Biochemist: This site on arsenate reductase mixes acidic and basic side chains with exposed backbone and small nonpolar patches. How does a minibinder compete with water for such a surface?

The target sequence is: MKKKVAFVCIHNSCRSQMAEGWAKKLGSDVLDVYSAGTEDYPEVKPGAVQVMEELDISMSEHRPKLLTDIPNELDILITMGCGVECPHVPTKHREDWGLEDPSGGPIEGFRNTRDIIKGKVEDLITRVKRGEL

The starting binder is: SREERREFRREFYRFRHELTYELVRVWRRRYGGREFDWEDAGEDVKDELGGEEDFEVFRQLGSDEDEIDVSIEDFYRAKRKLLRWLARQ

Backbone model:
């Protein structure tokens, strides 16, 4: 049975969207993948779209979502960085990836964040396949 | 109206997302390993846009800024031109 994982940041506009993209591409055999934000926001950041598309990961159907838009019970909850206070969501496992927000900076920051997230998603998938999560 | 302005903002962000996606695809097809660059894209679409007002819409579509500082009329005119340009790619 696939594990329900959600990636969460404040706006669901960049880091959590890139994580969703990587997790869907790399781990759809073991993960049901969601992402959400704690605050409303109107768009996925253009930088995030650009850098994921550079690697053939389509963001065309991605949109910012709120926690109320995803399942109310999760197996794994991943926060992208710092102090995100999530409403109570029943989960078996929580962790924080401590990523800096590349928004407002040069495109190379988006590429660096994209690549760090890839590694963390690969590690997550490996832990799930080993039964550690 | 307030409703019209809300619809405009939604459409602006939706189109920015779509335009970013489509331009990156066009550049990868045309230029192989060359990375997408909004300034290069601006040079390619400049003739289609034709004027300062429509080009300013394009510039804001390519920015990382949340503020929208173009008129509704200018946005929809520029959007039509950009969609026409994309259809030829």
């Amino acid at each position: 049975m696939k594990k329900k994982v959600a990636f969460v940041c404040i706006h669901n506009s960049c880091r959590s969207q890139m994580a969703e993209g990587w997790a869907k591409k790399l781990g759809s055999d073991v993960l049901d993948v969601y992402s959400a934000g704690t605050e409303d926001y109107p768009e996925v950041k253009p930088g995030a779209v650009q850098v994921m598309e550079e690697l053939d990961i389509s963001m065309s159907e991605h949109r910012p979502k709120l926690l109320t838009d995803i399942p109310n019970e999760l197996d794994i909850l991943i926060t992208m960085g710092c102090g995100v206070e999530c409403p109570h969501v029943p989960t078996k496992h929580r962790e924080d990836w401590g990523l800096e927000d590349p928004s407002g900076g040069p495109i190379e920051g988006f590429r660096n964040t994209r690549d760090i997230i890839k590694g963390k998603v690969e590690d997550l998938i490996t832990r799930v396949k080993r039964g550690e999560l | 109206s307030r409703e019209e302005r809300r619809e405009f903002r939604r459409e602006f962000y939706r189109f920015r997302h779509e335009l970013t996606y489509e331009l990156v695809r066009v550049w990868r097809r045309r230029y192989g390993g060359r990375e997408f660059d909004w300034e290069d894209a601006g040079e390619d679409v400049k003739d289609e846009l034709g004027g300062e007002e429509d080009f300013e819409v394009f510039r804001q579509l390519g920015s990382d800024e949340d503020e929208i500082d173009v008129s509704i009329e200018d946005f929809y005119r520029a959007k039509r031109k950009l969609l026409r340009w994309l259809a030829r790619q």

Structural biologist: It has to repay the cost of displacing that water. Every structure here is predicted, and every outcome is computed from the modelled interface rather than measured. Each candidate adds one binder mutation to the baseline, the best design so far.

Biochemist: What does p.Glu3Arg do?

Structural biologist: It gives a large predicted gain and becomes the baseline. Neither side chain at this helix 1 position keeps contact with the target. Elsewhere, binder Val24 now rests against target Glu54, and binder Glu35 against target Arg111, so the charge reversal may act indirectly.

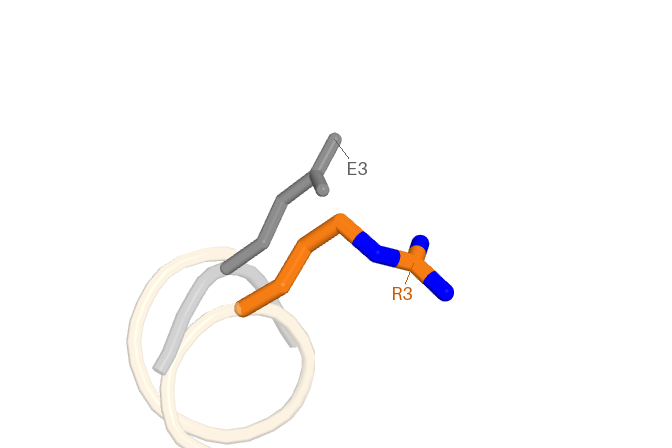
In this view of p.Glu3Arg the old side chain is gray and the new one orange, while target residues, blue in close-ups, are too distant to appear. Each close-up shows one of several predicted models, with close polar atoms joined by dashes; the text counts only contacts that most of the models share.

Biochemist: And p.Arg16Gln, further along helix 1?

Structural biologist: Predicted affinity falls sharply. Arginine forms a salt bridge with target Glu43 and lies against target Pro46, whereas neutral glutamine keeps only the proline contact. Neighboring binder His17 also loses contacts. The missing positive charge is a likely cause.

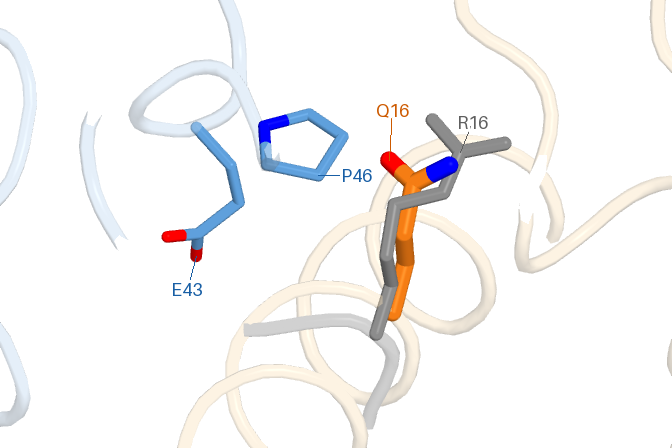
The p.Arg16Gln mutation is shown with target Glu43 and Pro46.

Biochemist: How does p.Phe55Ile fare?

Structural biologist: It ranks higher and is carried forward. A branched aliphatic group replaces an aromatic ring in helix 3, but neither engages the target consistently. Binder His17 even loses its packing against target Met59, so the contacts don't explain the gain.

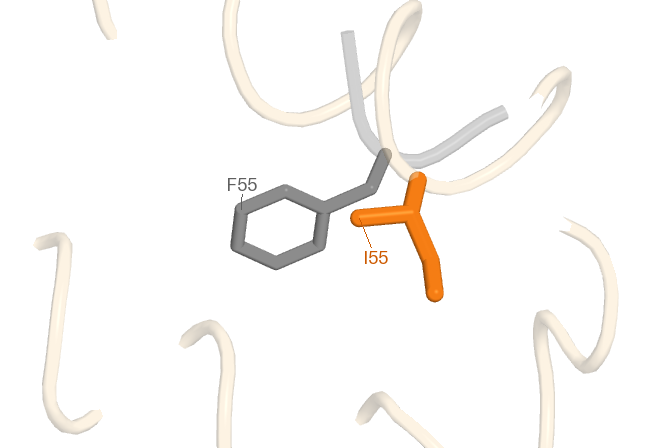
The p.Phe55Ile site has no target residue near enough to draw.

Biochemist: What about p.Arg16Glu?

Structural biologist: That brings a large predicted loss, and the binder can no longer be placed reliably. An acid replaces the arginine that pairs with target Glu43, plausibly turning attraction into repulsion. Like glutamine, it points to a need for positive charge.

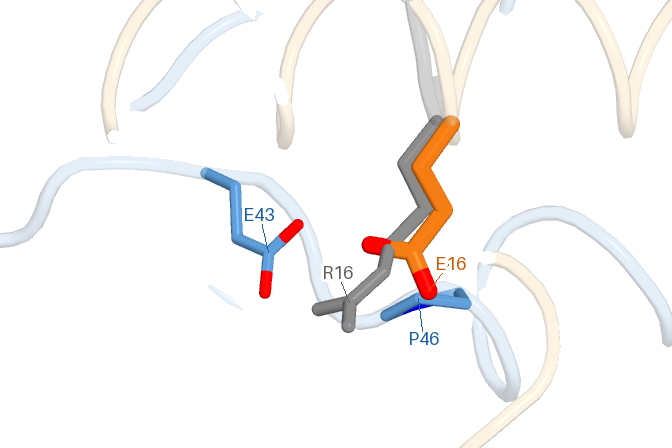
The p.Arg16Glu variant is overlaid on the baseline pose beside target Glu43 and Pro46.

Biochemist: Where does p.Thr20Ile rank?

Structural biologist: Far lower. Both side chains reach from helix 1 to target Pro46, Val49 and Gln50, but the neighbors rearrange. Binder His17 trades hydrogen bonds to the backbone of target Met59 and Ser60 for bonds to target Glu43 and Val44, and binder Tyr21 leaves target Ser60. Isoleucine may be too bulky here.

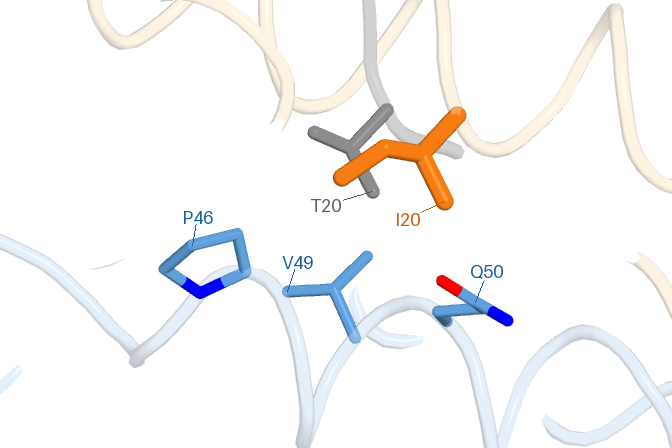
Target Pro46, Val49 and Gln50 appear around p.Thr20Ile.

Biochemist: What happens with p.Arg25Lys?

Structural biologist: Predicted affinity falls. This helix 1 arginine forms a salt bridge with target Glu53 and a hydrogen bond with target Ser58, while lysine only grazes Glu53. The charge is unchanged, so arginine's reach and broad hydrogen-bonding group probably matter.

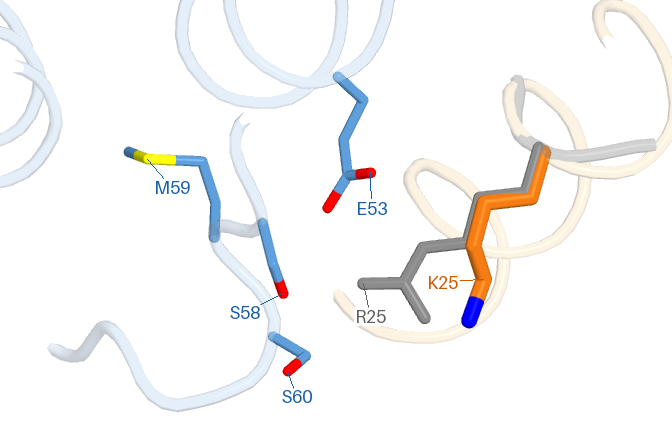
The p.Arg25Lys mutation is drawn with target Glu53, Ser58, Met59 and Ser60.

Biochemist: And p.Val24Lys, next door?

Structural biologist: The predicted loss is large, with no dependable binding arrangement. Valine nestles against target Gln50, Glu53 and Glu54. Those acids might seem to invite lysine, but their side chains also have nonpolar stems, which may suit a compact hydrophobic partner better.

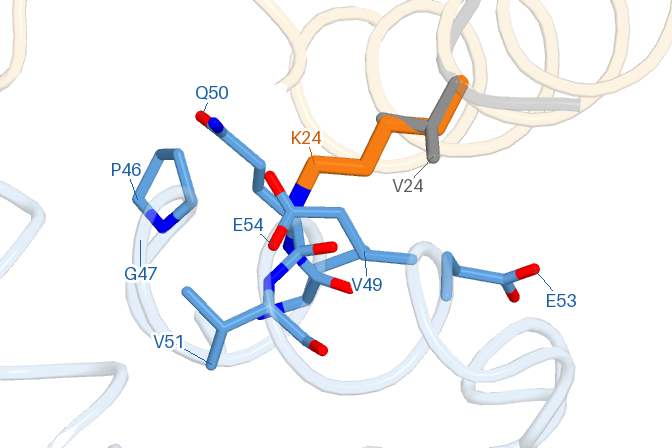
The p.Val24Lys variant is laid onto the baseline pose, with target residues including Gln50, Glu53 and Glu54.

Biochemist: What comes of p.His17Gln?

Structural biologist: It ranks much lower. From helix 1, histidine hydrogen-bonds to the target backbone at Met59 and Ser60; glutamine does so at Val44, Met59 and His62. Meanwhile, binder Val24 loses target Glu54, and binder Arg25 loses its bonds to target Glu53 and Ser58. The new bonding pattern may compromise the fit further along the helix.

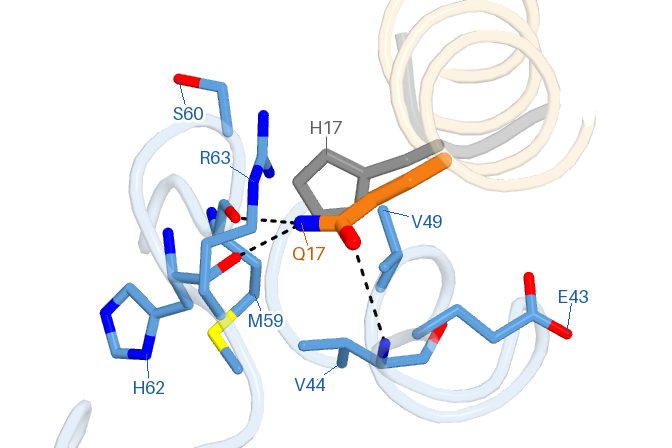
The view of p.His17Gln includes target Val44, Met59, Ser60 and His62.

Biochemist: How about p.Glu35Tyr, in a loop?

Structural biologist: Predicted affinity falls steeply, and the binder's placement becomes uncertain. Glutamate lies against target Arg111 and forms a salt bridge with it, despite the like charge of nearby target Glu108. Tyrosine removes the charge and adds bulk, either of which could be responsible.

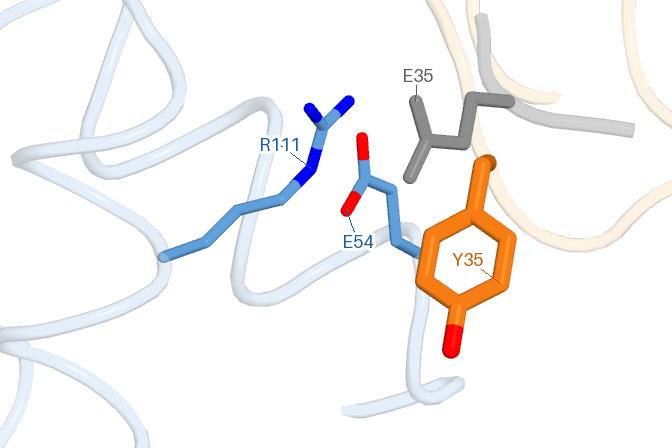
Target Glu54 and Arg111 accompany p.Glu35Tyr.

Biochemist: What is the result for p.Arg28Lys?

Structural biologist: A large predicted loss. Lysine preserves this helix 1 position's salt bridge to target Asp56 and adds a hydrogen bond to the backbone of target Glu53. However, arginine's packing against target Glu54 and Asp56 disappears, as do binder Arg25's bonds to the target. The flat guanidinium group may help organize this acidic region.

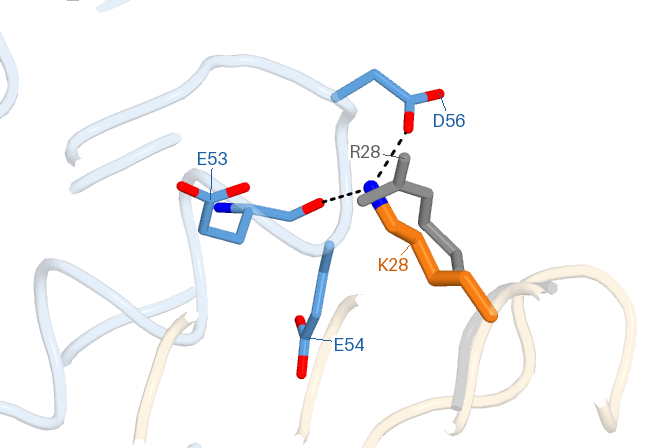
The p.Arg28Lys mutation appears with target Glu53, Glu54 and Asp56.

Biochemist: And p.Asp66Leu?

Structural biologist: This candidate ranks far lower. The loop aspartate sits near target Glu43, so removing its charge might look helpful. Yet leucine finds no lasting contact, the binder shifts, and binder Arg28 stops packing against target Asp56. Aspartate may support the loop's shape, though its contacts in this baseline don't explain the loss.

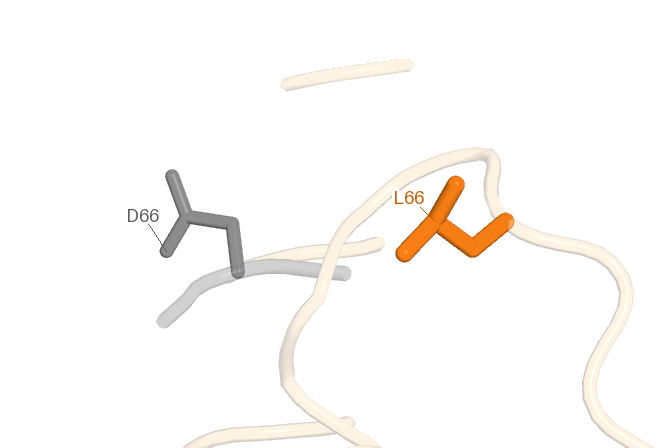
For p.Asp66Leu, the old binder is laid onto the new pose, with no target residue close enough to show.

Biochemist: What does p.Glu35Asp do?

Structural biologist: It causes a large predicted loss. The packing and salt bridge with target Arg111 survive, but the shorter acid now sits near target Glu54 instead of Glu108. Together with tyrosine, this suggests that both charge and reach matter.

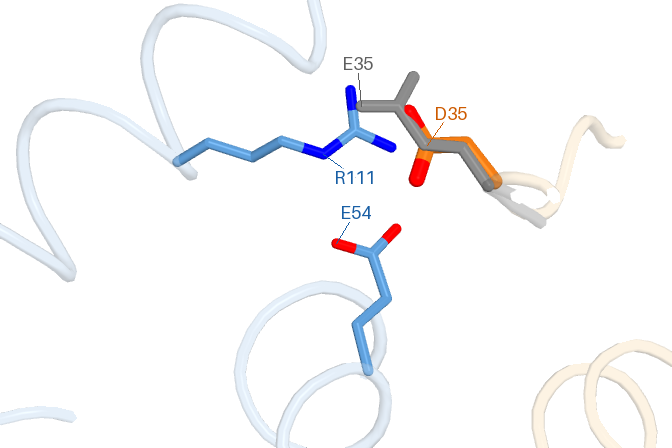
The p.Glu35Asp mutation is shown beside target Glu54 and Arg111.

Biochemist: How does p.Arg16Lys compare?

Structural biologist: It ranks about level, so the baseline keeps arginine. Lysine gives up target Pro46 but retains the salt bridge to target Glu43. Given the losses with glutamine and glutamate, positive charge appears to be the main requirement.

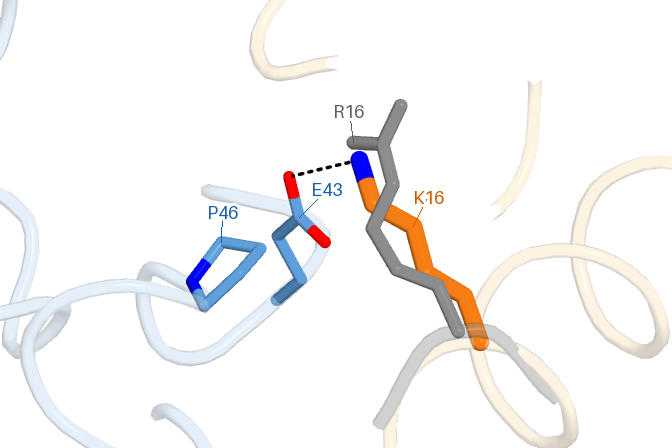
Target Glu43 and Pro46 are drawn with p.Arg16Lys.

Biochemist: What about p.Gly42Ala, in helix 2?

Structural biologist: Predicted affinity rises, and alanine joins the baseline. Neither residue has a persistent target contact, though binder Arg28 gains a salt bridge to target Glu53. Alanine generally favors helices more than glycine does, so it may steady the fold.

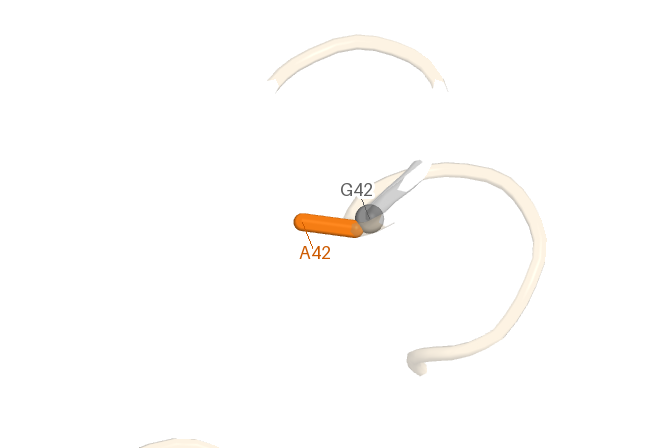
The p.Gly42Ala site is shown with no target residue in drawing range.

Biochemist: And p.Asp64Trp?

Structural biologist: Predicted affinity is essentially unchanged, and aspartate stays. This loop residue swaps a hydrogen bond to the backbone of target Gly104 for packing against target Pro46, Gly47, Ile107 and Phe110. Binder Asp66 also loses a salt bridge to target Lys45. The added nonpolar contact may simply offset the polar losses.

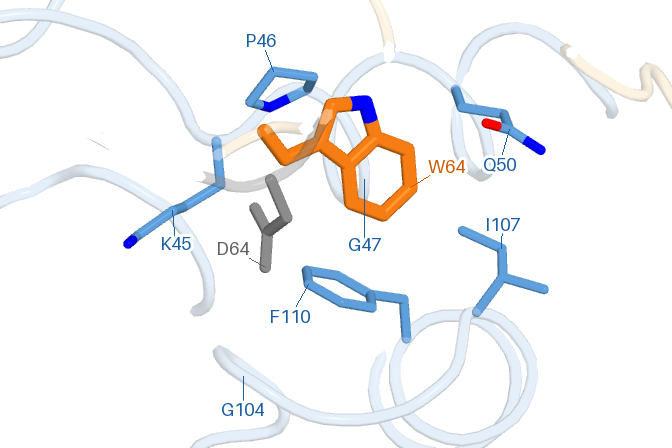
The view of p.Asp64Trp includes target Pro46, Gly47, Gly104, Ile107 and Phe110.

Biochemist: Where does p.His17Arg land?

Structural biologist: It ranks far below the baseline. Arginine keeps the backbone bond to target Ser60, drops target Val44 and Met59, and pairs with target Glu43. Binder Arg16 loses its own bridge to that acid, suggesting competition. As with glutamine here, binder Val24 loses target Glu54 and binder Arg25 loses its bridge to target Glu53.

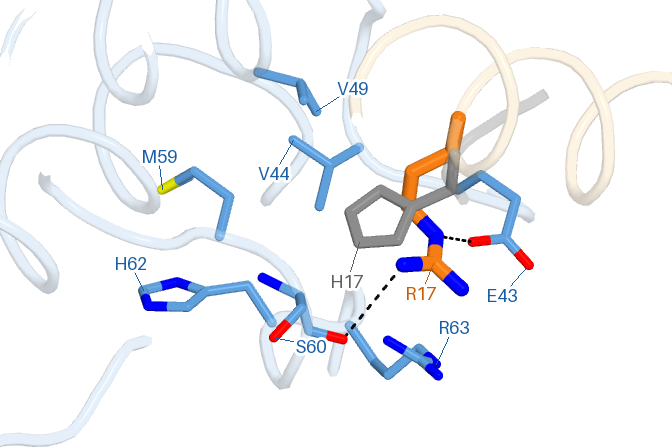
The p.His17Arg mutation appears among target residues including Glu43, Val44, Met59 and Ser60.

Biochemist: What follows from p.Asp64Ile?

Structural biologist: The ranking hardly moves, and the baseline stands. Isoleucine merely brushes target Gly104, without aspartate's hydrogen bond. As with tryptophan, that bond seems dispensable.

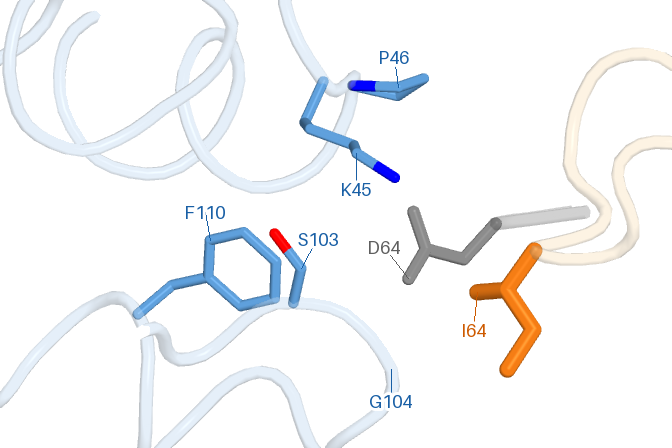
Target Lys45, Pro46, Ser103, Gly104 and Phe110 are shown with p.Asp64Ile.

Biochemist: How does p.Tyr21Arg fare?

Structural biologist: It gives a predicted loss. Both helix 1 side chains lie against target Glu53 and Ser60. With arginine, though, binder His17 loses its bond to target Ser60, binder Thr20 leaves target Pro46, and binder Arg25 loses its bridge to target Glu53. The aromatic ring may hold its neighbors in better register.

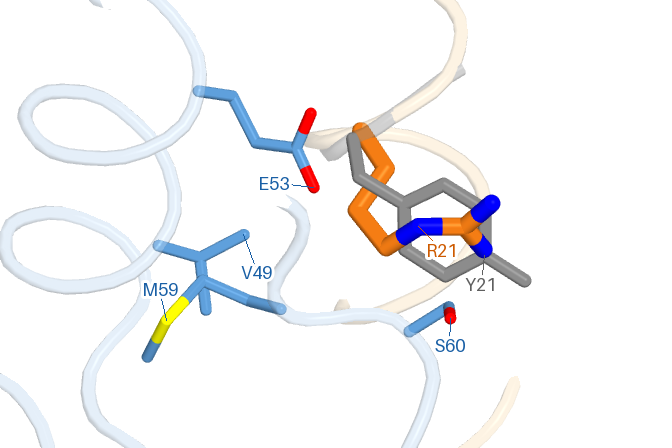
The p.Tyr21Arg mutation is drawn with target Val49, Glu53, Met59 and Ser60.

Biochemist: And p.Ser63Tyr?

Structural biologist: Predicted affinity falls a long way, and no trustworthy pose emerges. The loop serine only skims target Pro46. A large ring might disturb the loop, but such a light contact leaves the cause unclear.

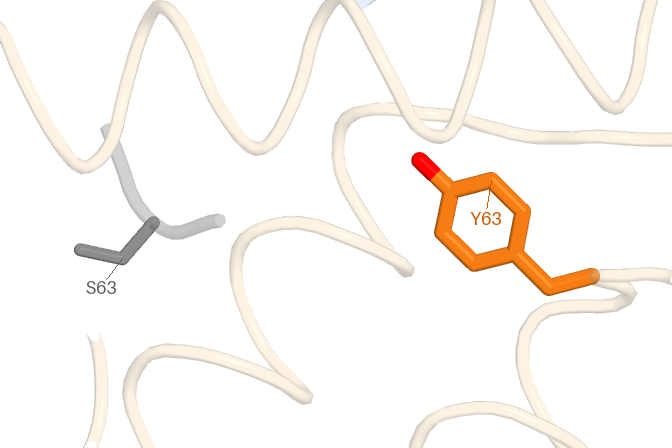
The p.Ser63Tyr variant is overlaid on the baseline pose, with no target residue near enough to draw.

Biochemist: Which design ranks highest overall?

Structural biologist: The one combining p.Glu3Arg, p.Phe55Ile and p.Gly42Ala. It shows a large predicted gain over the start and has a confidently modelled interface.

Its sequence is: SRRERREFRREFYRFRHELTYELVRVWRRRYGGREFDWEDAAEDVKDELGGEEDIEVFRQLGSDEDEIDVSIEDFYRAKRKLLRWLARQ

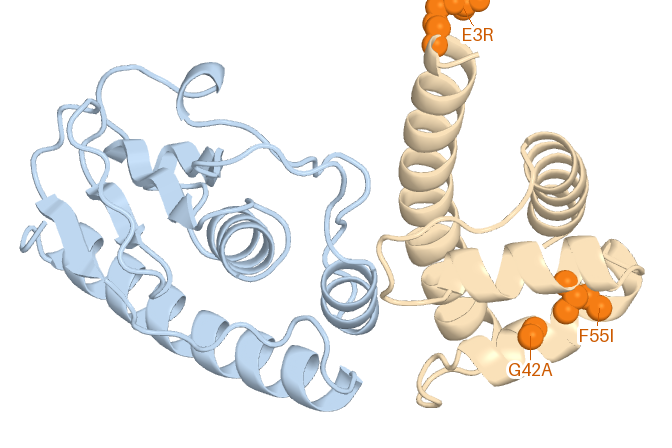
The whole final complex shows the target in pale blue and the binder in pale orange, with side chains that differ from the start as orange spheres.

Biochemist: So what does this target want from a binder?

Structural biologist: The predictions favor preserving the binding face of helix 1, since all the retained mutations lie at positions without steady target contact. On that face, they favor a positive charge at binder position 16 for target Glu43, and arginine over lysine at binder positions 25 and 28 for target Glu53 and Asp56.

Between those charges, shape seems decisive. The preferred binder residues are His17 for the target backbone at Met59 and Ser60, small Thr20 against target Pro46, Val49 and Gln50, aromatic Tyr21 against target Glu53 and Ser60, and compact Val24 against target Gln50, Glu53 and Glu54. Binder Tyr13 and Phe36 also make contact, but no candidate tests them.

In the loops, the predictions favor binder Glu35 for target Arg111, a small residue at binder position 63, and binder Asp66, which bonds to target Tyr41 and Lys45 in the final model. Binder position 64 tolerates quite different side chains. The predictions argue against removing the charge at binder position 16, replacing His17, enlarging positions 20, 24 or 63, shortening Glu35, or adding a positive side chain to the binding face merely because a target acid is nearby.